# Side-chain changes in a helical minibinder against a pentatricopeptide repeat protein

The target is the pentatricopeptide repeat-containing protein At3g16010-like from lamiids, and the sequence here may be just one domain of it. The site runs across several helices and the loops between them, mixing hydrophobic side chains, charged groups and exposed backbone.

All structures and changes in binding described here are computed predictions, and none has been confirmed by measurement.

Target sequence: MILMLGKSSNIEMAEQLFGEIEKEVLWPDTRTYTAVIGAYFRVKMIEKAMESYESMKGSGCVPDKLTFRILIKNLQKAGEKELIATVKKDCLSYIEYPEKFLEEVEKTYPKRRLLNVV

Starting binder, 74 residues: SNRKKALKKQIKKLKKRKKKTKKYLMRALKKEGKILKKQLGPKEFKRVYKRLIRMAKRILRKMDQRIASVKARL

Here is the predicted structure of the unmutated complex.
């Protein structure tokens, strides 16, 4: 028992070290950052969503079309005109055919006003 | 294009991180190996240390997979 606990503790500490190294060096990828950004928008935490987006860029993760679709649609819903302009500027740098993409993302279907309240 | 330029920059950054991580993993294996060798019998040490090596290789493999994923976007 005593031998097993002591040996188990040092083995667990070594394995935990390698687990922590994995977490530190395998930062979230584009899909993970995009999911986090979406999650913050779902709980109406716009500032946190934008902080996550900036972290994504700062870590060297290149945003993709889904990232920008989520950003633009949610910022439009929130009426964040200045943030939309900033995101559209970034889209010009990261998307191959940005004008076509932005036109498609901003296409609006008629919606009932009650649905937009939520 | 600016998109391809950004992706190539990401690939370069990831490769640099992998190189640094490999150095860290080698040092960690050596340090933890010394600790465990003093506490474990030869058979148990060999088993545990081999598992730590497998964990280190898995980390580097996942980093390679990440790099390949970004390359595929080019």

The binder has two helices joined by a loop. Its middle, where the chain turns back, covers target I11, A14 and F18, while its ends lie near target V62 and Y94. Each round makes one or more changes to the best design so far and is compared with that design.

## Round 1: E32→K/E44→V

With E32→K/E44→V, predicted binding comes out weaker than for the starting design. Binder position 32, in the first helix, rests against target A14 and L17 as either glutamate or lysine. Binder E44, in the second helix, forms a salt bridge with target K7, whereas valine has no lasting contact there. The lost charge pair is a plausible cause, though the two changes aren't tested separately.

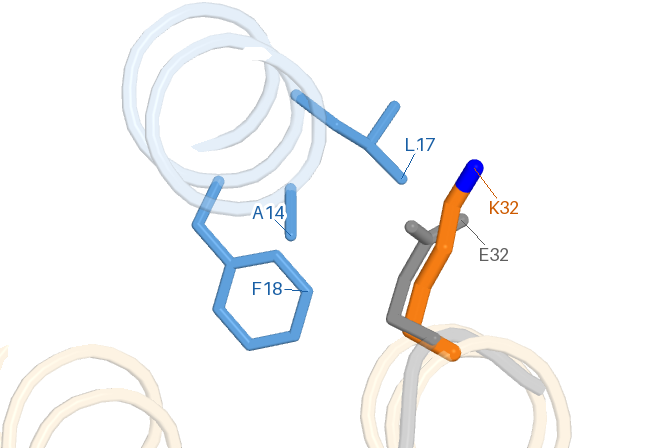
E32→K beside target A14, L17 and F18, with the old side chain gray, the new one orange and target residues blue, as in the other close-ups. Here and below, any dashes link polar atoms that lie close in one sampled model; some don't hold up in repeat predictions, and the text doesn't count them.

## Round 2: E32→G

Within the binder, E32→G decreases predicted affinity for the target. Glycine has no side chain to lay against target A14 and L17, and it tends to destabilize helices. Farther away, binder R66 gains contact with target L26, but several contacts go, including the salt bridge from binder R3 to target E96. Lost packing and a looser helix could both contribute.

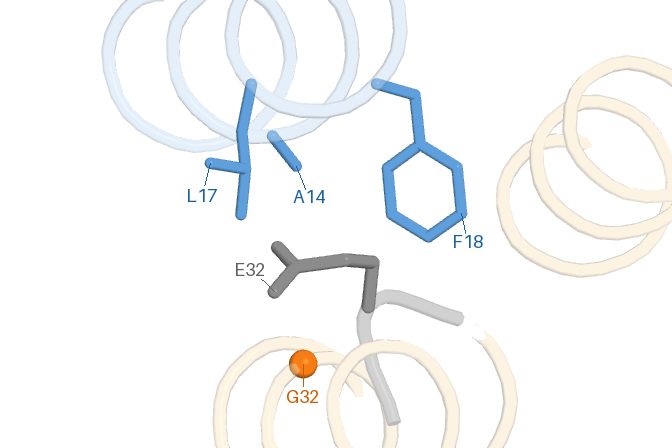
E32→G with target A14, L17 and F18.

## Round 3: E32→Q

On this prediction, E32→Q would make binding about the same. Glutamine keeps glutamate's length without its charge and still lies against target A14 and L17, although binder Q10 loses touch with target C61. This suggests that position 32 contributes through side-chain packing and doesn't need a negative charge. The starting design stays in place.

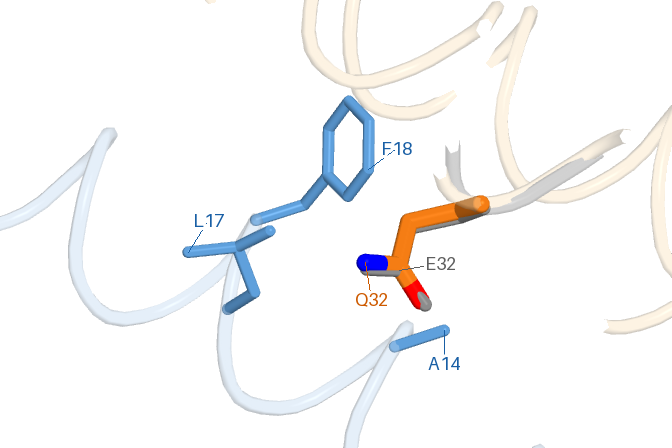
E32→Q next to target A14, L17 and F18.

## Round 4: E32→P/M55→F

Relative to the starting design, E32→P/M55→F probably binds far worse, according to the model. The variant can't be placed reliably on the target, so there are no new contacts to read. Proline at 32 would interrupt the first helix's backbone hydrogen bonding. Phenylalanine at 55 puts a rigid ring where the second helix's flexible methionine fits against target E15 and F18. Either could be the problem.

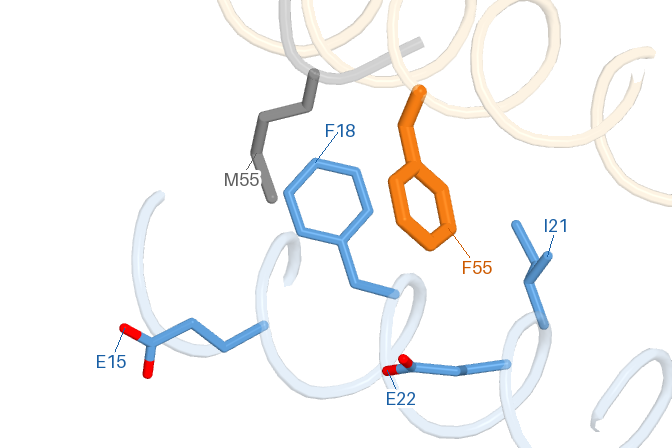
M55→F with target E15, F18, I21 and E22.

## Round 5: E44→Y/R51→E

In the model, E44→Y/R51→E seems to strongly disfavor complex formation, and no dependable binding arrangement emerges. Both original residues form salt bridges from the second helix, binder E44 to target K7 and binder R51 to target E15. Tyrosine removes the first charge, and glutamate would face another acid in place of the second. Spoiling that charge complementarity is a reasonable explanation.

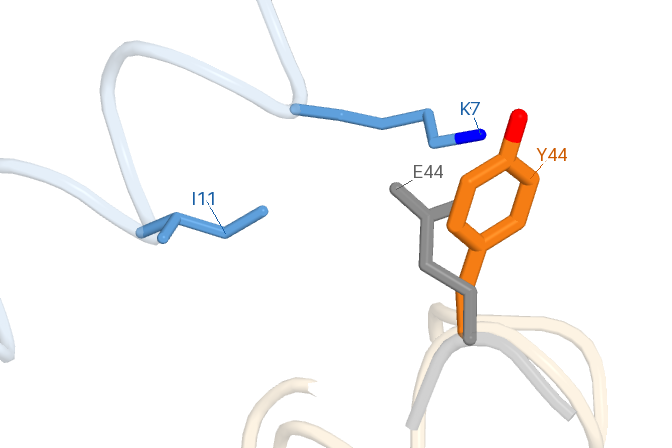
E44→Y near target K7 and I11, with the variant laid onto the earlier design's pose.

## Round 6: L36→Y/L40→Y

With L36→Y/L40→Y, computed binding comes out much weaker, and the binder's position is uncertain. Binder L36, late in the first helix, touches target N10 and I11, while L40 in the loop touches target K7 and I11. The leucines thus close around the same isoleucine. Two larger rings with polar tips may simply not fit this corner.

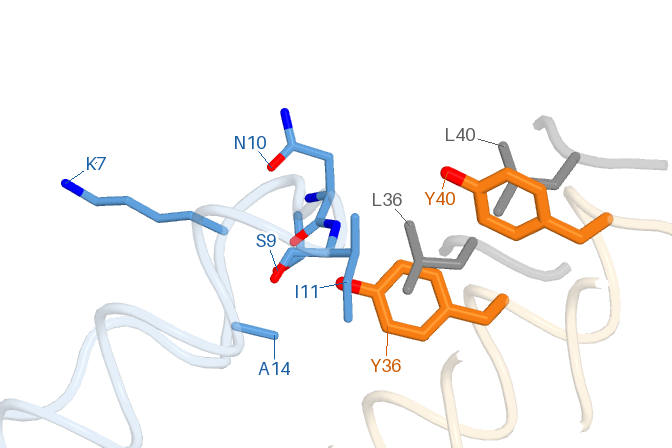
L36→Y/L40→Y with target K7, S9, N10, I11 and A14.

## Round 7: L36→Q/R58→W

The L36→Q/R58→W pair sharply decreases the binder's predicted affinity, again without a trustworthy model of the complex. Glutamine puts a polar amide where binder L36 covers hydrophobic target I11. Binder R58, in the second helix, only grazes target E22, but tryptophan would swap a positive charge near that acid for a bulky ring. The blame can't be divided between them.

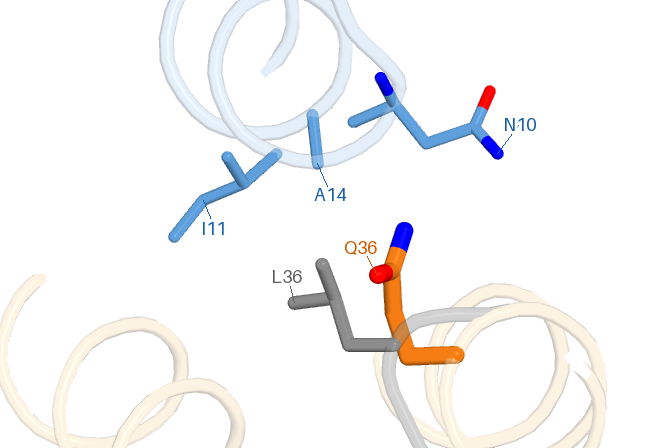
L36→Q beside target N10, I11 and A14.

## Round 8: R66→Q

On this prediction, R66→Q would make binding stronger. Binder R66, late in the second helix, hydrogen-bonds to the backbone of target W27 and lies against target D29. Glutamine keeps the hydrogen bond and gives up the D29 contact, while binder R17 now settles against W27.

A backbone partner doesn't require a charged side chain, and a smaller, neutral residue may suit this loop when so many basic binder residues are nearby. R66→Q is carried forward.

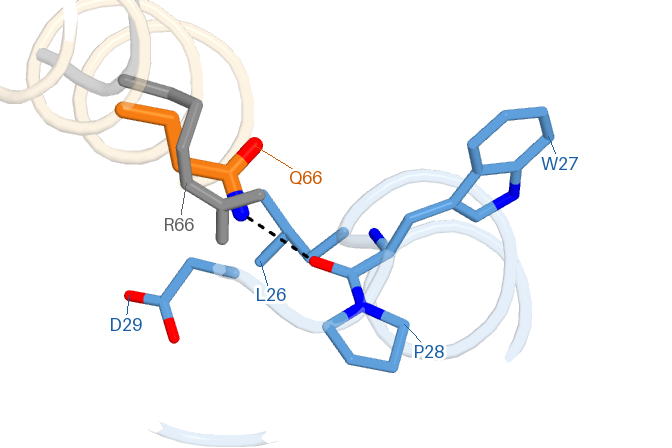
R66→Q alongside target L26, W27, P28 and D29.

## Round 9: Q10→S/R17→W

Relative to the best design so far, Q10→S/R17→W is predicted to bind far worse. Binder Q10, in the first helix, lies along target G60, C61 and V62 and hydrogen-bonds to the V62 backbone. Serine keeps only a hydrogen bond to the G60 backbone. Binder A6 also loses target V62, and binder K13 loses its bond to the target S59 backbone.

Further along that helix, tryptophan at 17 retains arginine's contact with target W27 and adds packing and a backbone hydrogen bond at target V25. Those additions apparently don't make up for the losses.

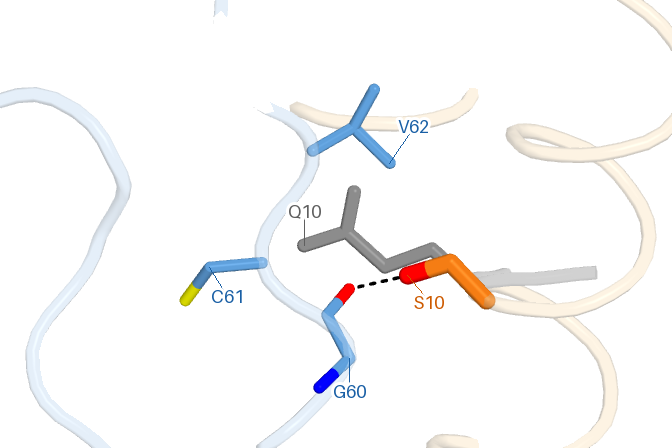
Q10→S with target G60, C61 and V62.

## Round 10: Q10→S

By itself, Q10→S seems to strongly disfavor complex formation in the model. Serine now merely touches target G60, without glutamine's contacts to C61 and V62. The neighboring losses at binder A6 and K13 recur, and binder R73 loses its hydrogen bond to target T30, despite a few new contacts elsewhere.

So the serine is enough for a large predicted loss without the tryptophan. It is probably too short to span this target loop.

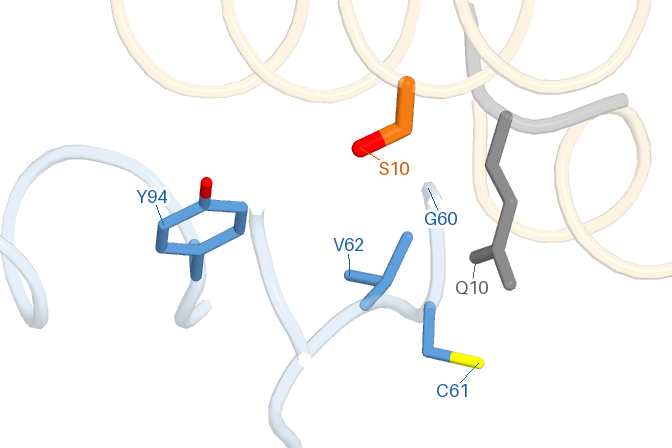
Q10→S with target G60, C61, V62 and Y94.

## Round 11: K13→Y/M55→Q

With K13→Y/M55→Q, predicted binding comes out much weaker than for the best design so far, and the model finds no convincing placement. Binder K13, in the first helix, lies against target W27 and reaches the S59 backbone with its amino group, a geometry tyrosine may struggle to copy. Glutamine at 55 makes the contact with target F18 more polar. Both replacements of M55 have accompanied large losses, but neither comes alone.

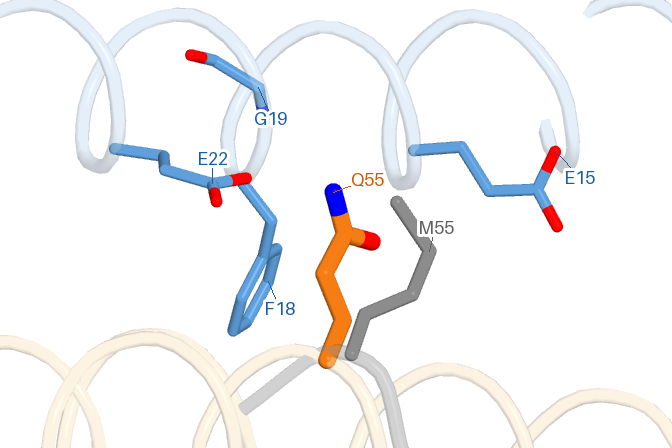
M55→Q near target E15, F18, G19 and E22.

## Round 12: Q10→R/R17→N

Within the binder, Q10→R/R17→N increases predicted affinity for the target. Arginine at 10 still lies along target G60 and C61. It gives up glutamine's contacts with V62 and instead hydrogen-bonds to the backbones of target P28 and S59, linking two loops. Asparagine at 17 keeps the W27 contact and adds a hydrogen bond to the target V25 backbone. Binder L14 also comes against W27, while binder A6 leaves target Y94.

Together with the serine results, this suggests that position 10 benefits from a long side chain that donates hydrogen bonds. Still, the gain belongs to the pair, and both changes are carried forward.

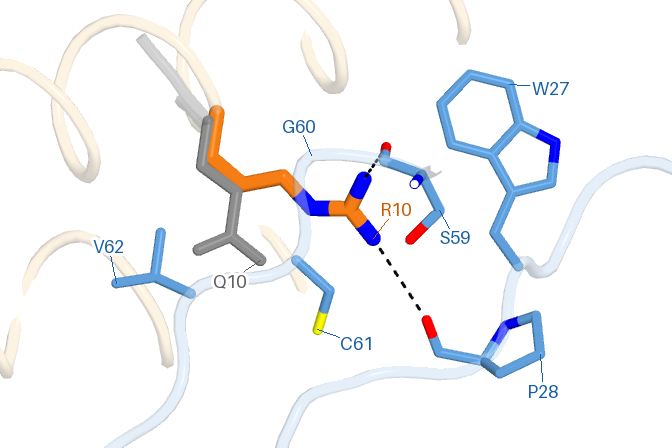
Q10→R among target W27, P28, S59, G60, C61 and V62.

## Round 13: R58→L

On this prediction, R58→L would make binding much weaker. In the best design so far, binder R58 forms a salt bridge with target E22, which leucine cannot do, and the variant has no reliable bound position. This single change suggests that a positive charge is valuable here, consistent with the earlier tryptophan variant. The contacts alone don't explain why the loss is so large.

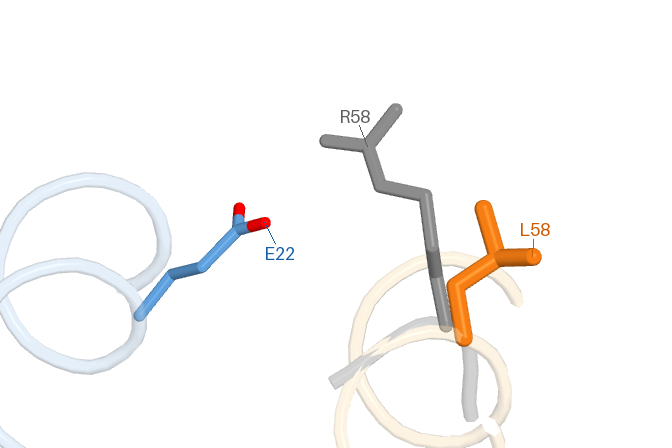
R58→L near target E22, with the variant laid onto the earlier design's pose.

## Round 14: R3→L/L36→T

Relative to the best design so far, the model says R3→L/L36→T probably binds worse. Near the binder's N terminus, leucine at 3 still touches target Y94 but loses arginine's salt bridge to E96 and the backbone-to-backbone hydrogen bond with S93. The shorter threonine at 36 no longer holds contact with target N10 or I11. Both ends of the first helix give something up, so either could account for the decline.

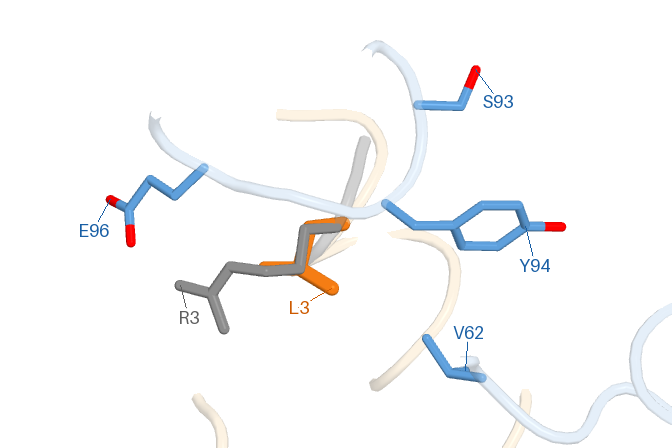
R3→L with target V62, S93, Y94 and E96.

## Round 15: M63→N/R73→Y

Computationally, M63→N/R73→Y seems to strongly disfavor complex formation, leaving the binder's placement unresolved. Binder M63, in the second helix, covers target V25, a job less suited to a short, polar asparagine. Binder R73, near the C terminus, touches target V62 and hydrogen-bonds to T30 and the backbones of V62 and P63. Tyrosine's lone hydroxyl is unlikely to reproduce that network.

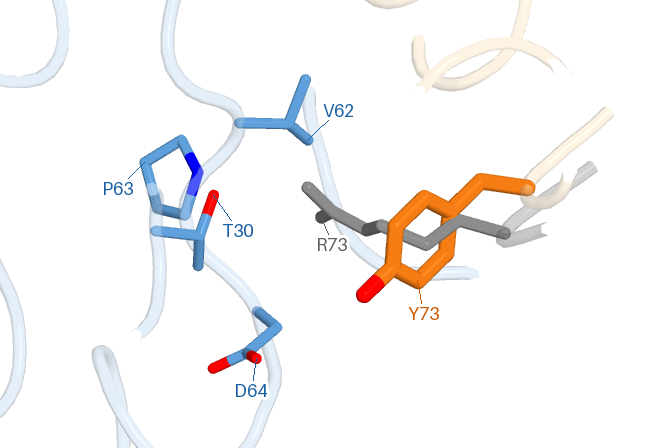
R73→Y beside target T30, V62, P63 and D64.

## Round 16: V48→A/R73→Q

With V48→A/R73→Q, computed binding comes out far weaker than for the best design so far. Alanine at 48, in the second helix, still touches target I11, though with less bulk than valine. Glutamine at 73 keeps none of arginine's contacts, and binder R3 loses target S93, Y94 and E96. R73 may help hold both ends of the binder against the target, but a contribution from V48→A can't be excluded.

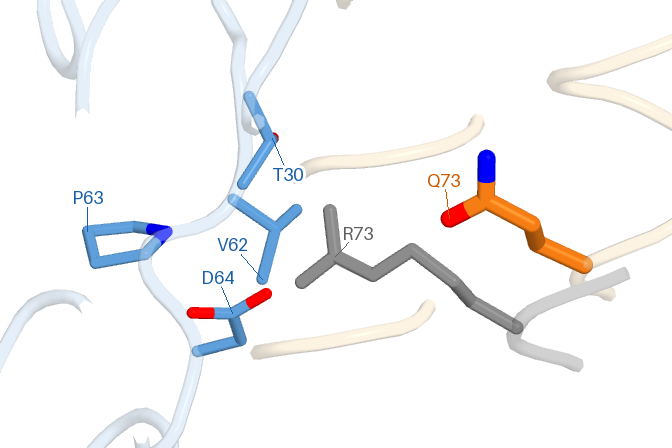
R73→Q beside target T30, V62, P63 and D64.

## Round 17: T21→E/R51→H

The T21→E/R51→H pair greatly decreases the binder's predicted affinity. Binder T21, in the first helix, normally rests on target V25, whereas glutamate finds no stable partner. Histidine at 51 loses arginine's salt bridge to target E15 and turns up against target V25 and W27, hydrogen-bonded to target Y40.

The whole binder sits differently here, so those contacts aren't additions to the existing interface. As in round 5, removing the positive charge opposite E15 may be part of the trouble.

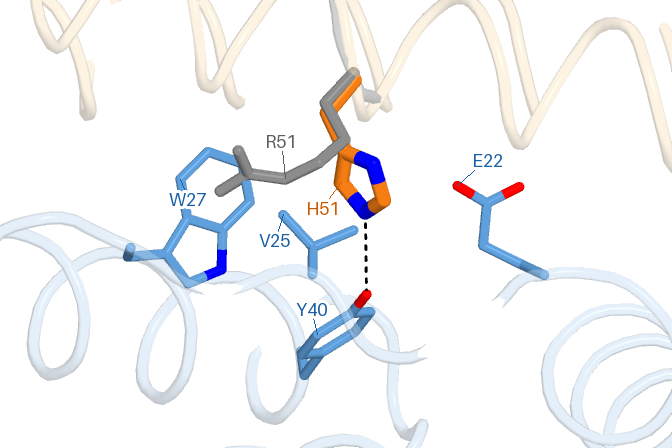
R51→H with target E22, V25, W27 and Y40, with the old binder laid onto the new pose.

## Round 18: N2→Y/Y24→L

On this prediction, N2→Y/Y24→L would make binding stronger. At the start of the first helix, binder N2 touches target S93, and tyrosine extends that contact to target Y94. Midway along the helix, leucine at 24 lies against target I21, just as tyrosine did. Added aromatic packing is the visible difference, but leucine could also help by fitting better or favoring the helix. Both changes are carried forward.

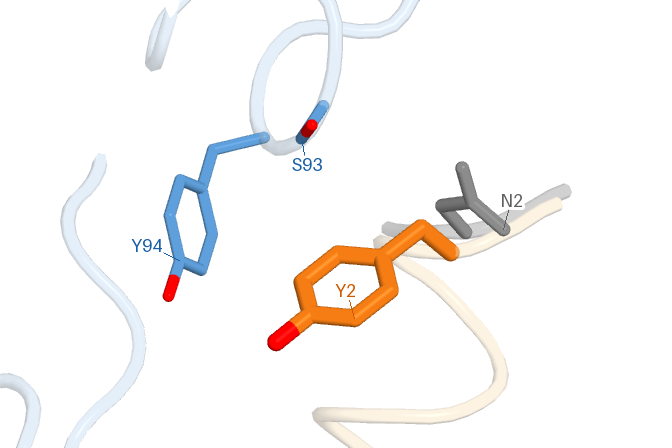
N2→Y next to target S93 and Y94.

## The resulting design and what the target favors

The best design overall combines N2→Y/Q10→R/R17→N/Y24→L/R66→Q. It is predicted to bind far better than the starting design, and its interface is modelled with confidence.

Final binder: SYRKKALKKRIKKLKKNKKKTKKLLMRALKKEGKILKKQLGPKEFKRVYKRLIRMAKRILRKMDQQIASVKARL

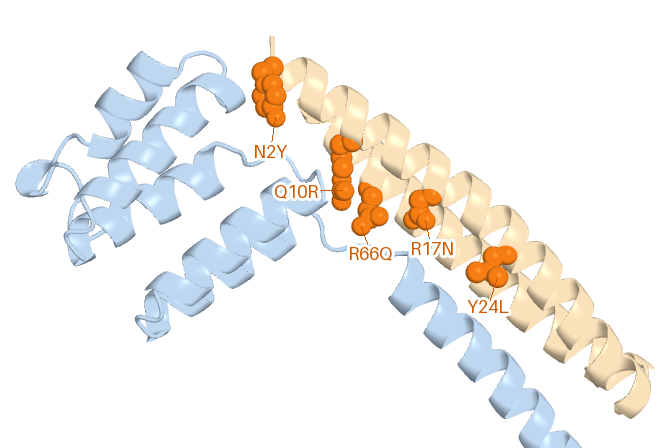
The whole final complex, with the target pale blue, the binder pale orange and side chains that differ from the start as orange spheres.

The predictions favor a hydrophobic center. Binder L25, A28, L29, L52, M55 and A56 surround target F18, while binder L36, L40 and V48 cover target I11, and binder L24 and M63 meet target I21 and V25, respectively. Many of these are never changed, so their role is inferred from contacts. At binder position 32, glutamate and glutamine serve about equally well.

Around that center, the models favor complementary charges: binder E44 for target K7, R51 for target E15, R58 and K62 for target E22, and R3 for target E96. Along the target's loops, they favor side chains that can hydrogen-bond to backbone, long ones at binder 10, 13 and 73 and neutral amides at 17 and 66. Tyrosine at binder 2 suits target Y94, with the caveat that it arrives together with L24.

The clearest things to avoid are serine at binder 10, glycine at 32 and leucine at 58, each predicted to weaken binding by itself. Paired changes also argue, less directly, against proline at 32, polar or bulkier replacements at 36, 40 and 55, and giving up the charges at 44 and 51 or the arginine at 73.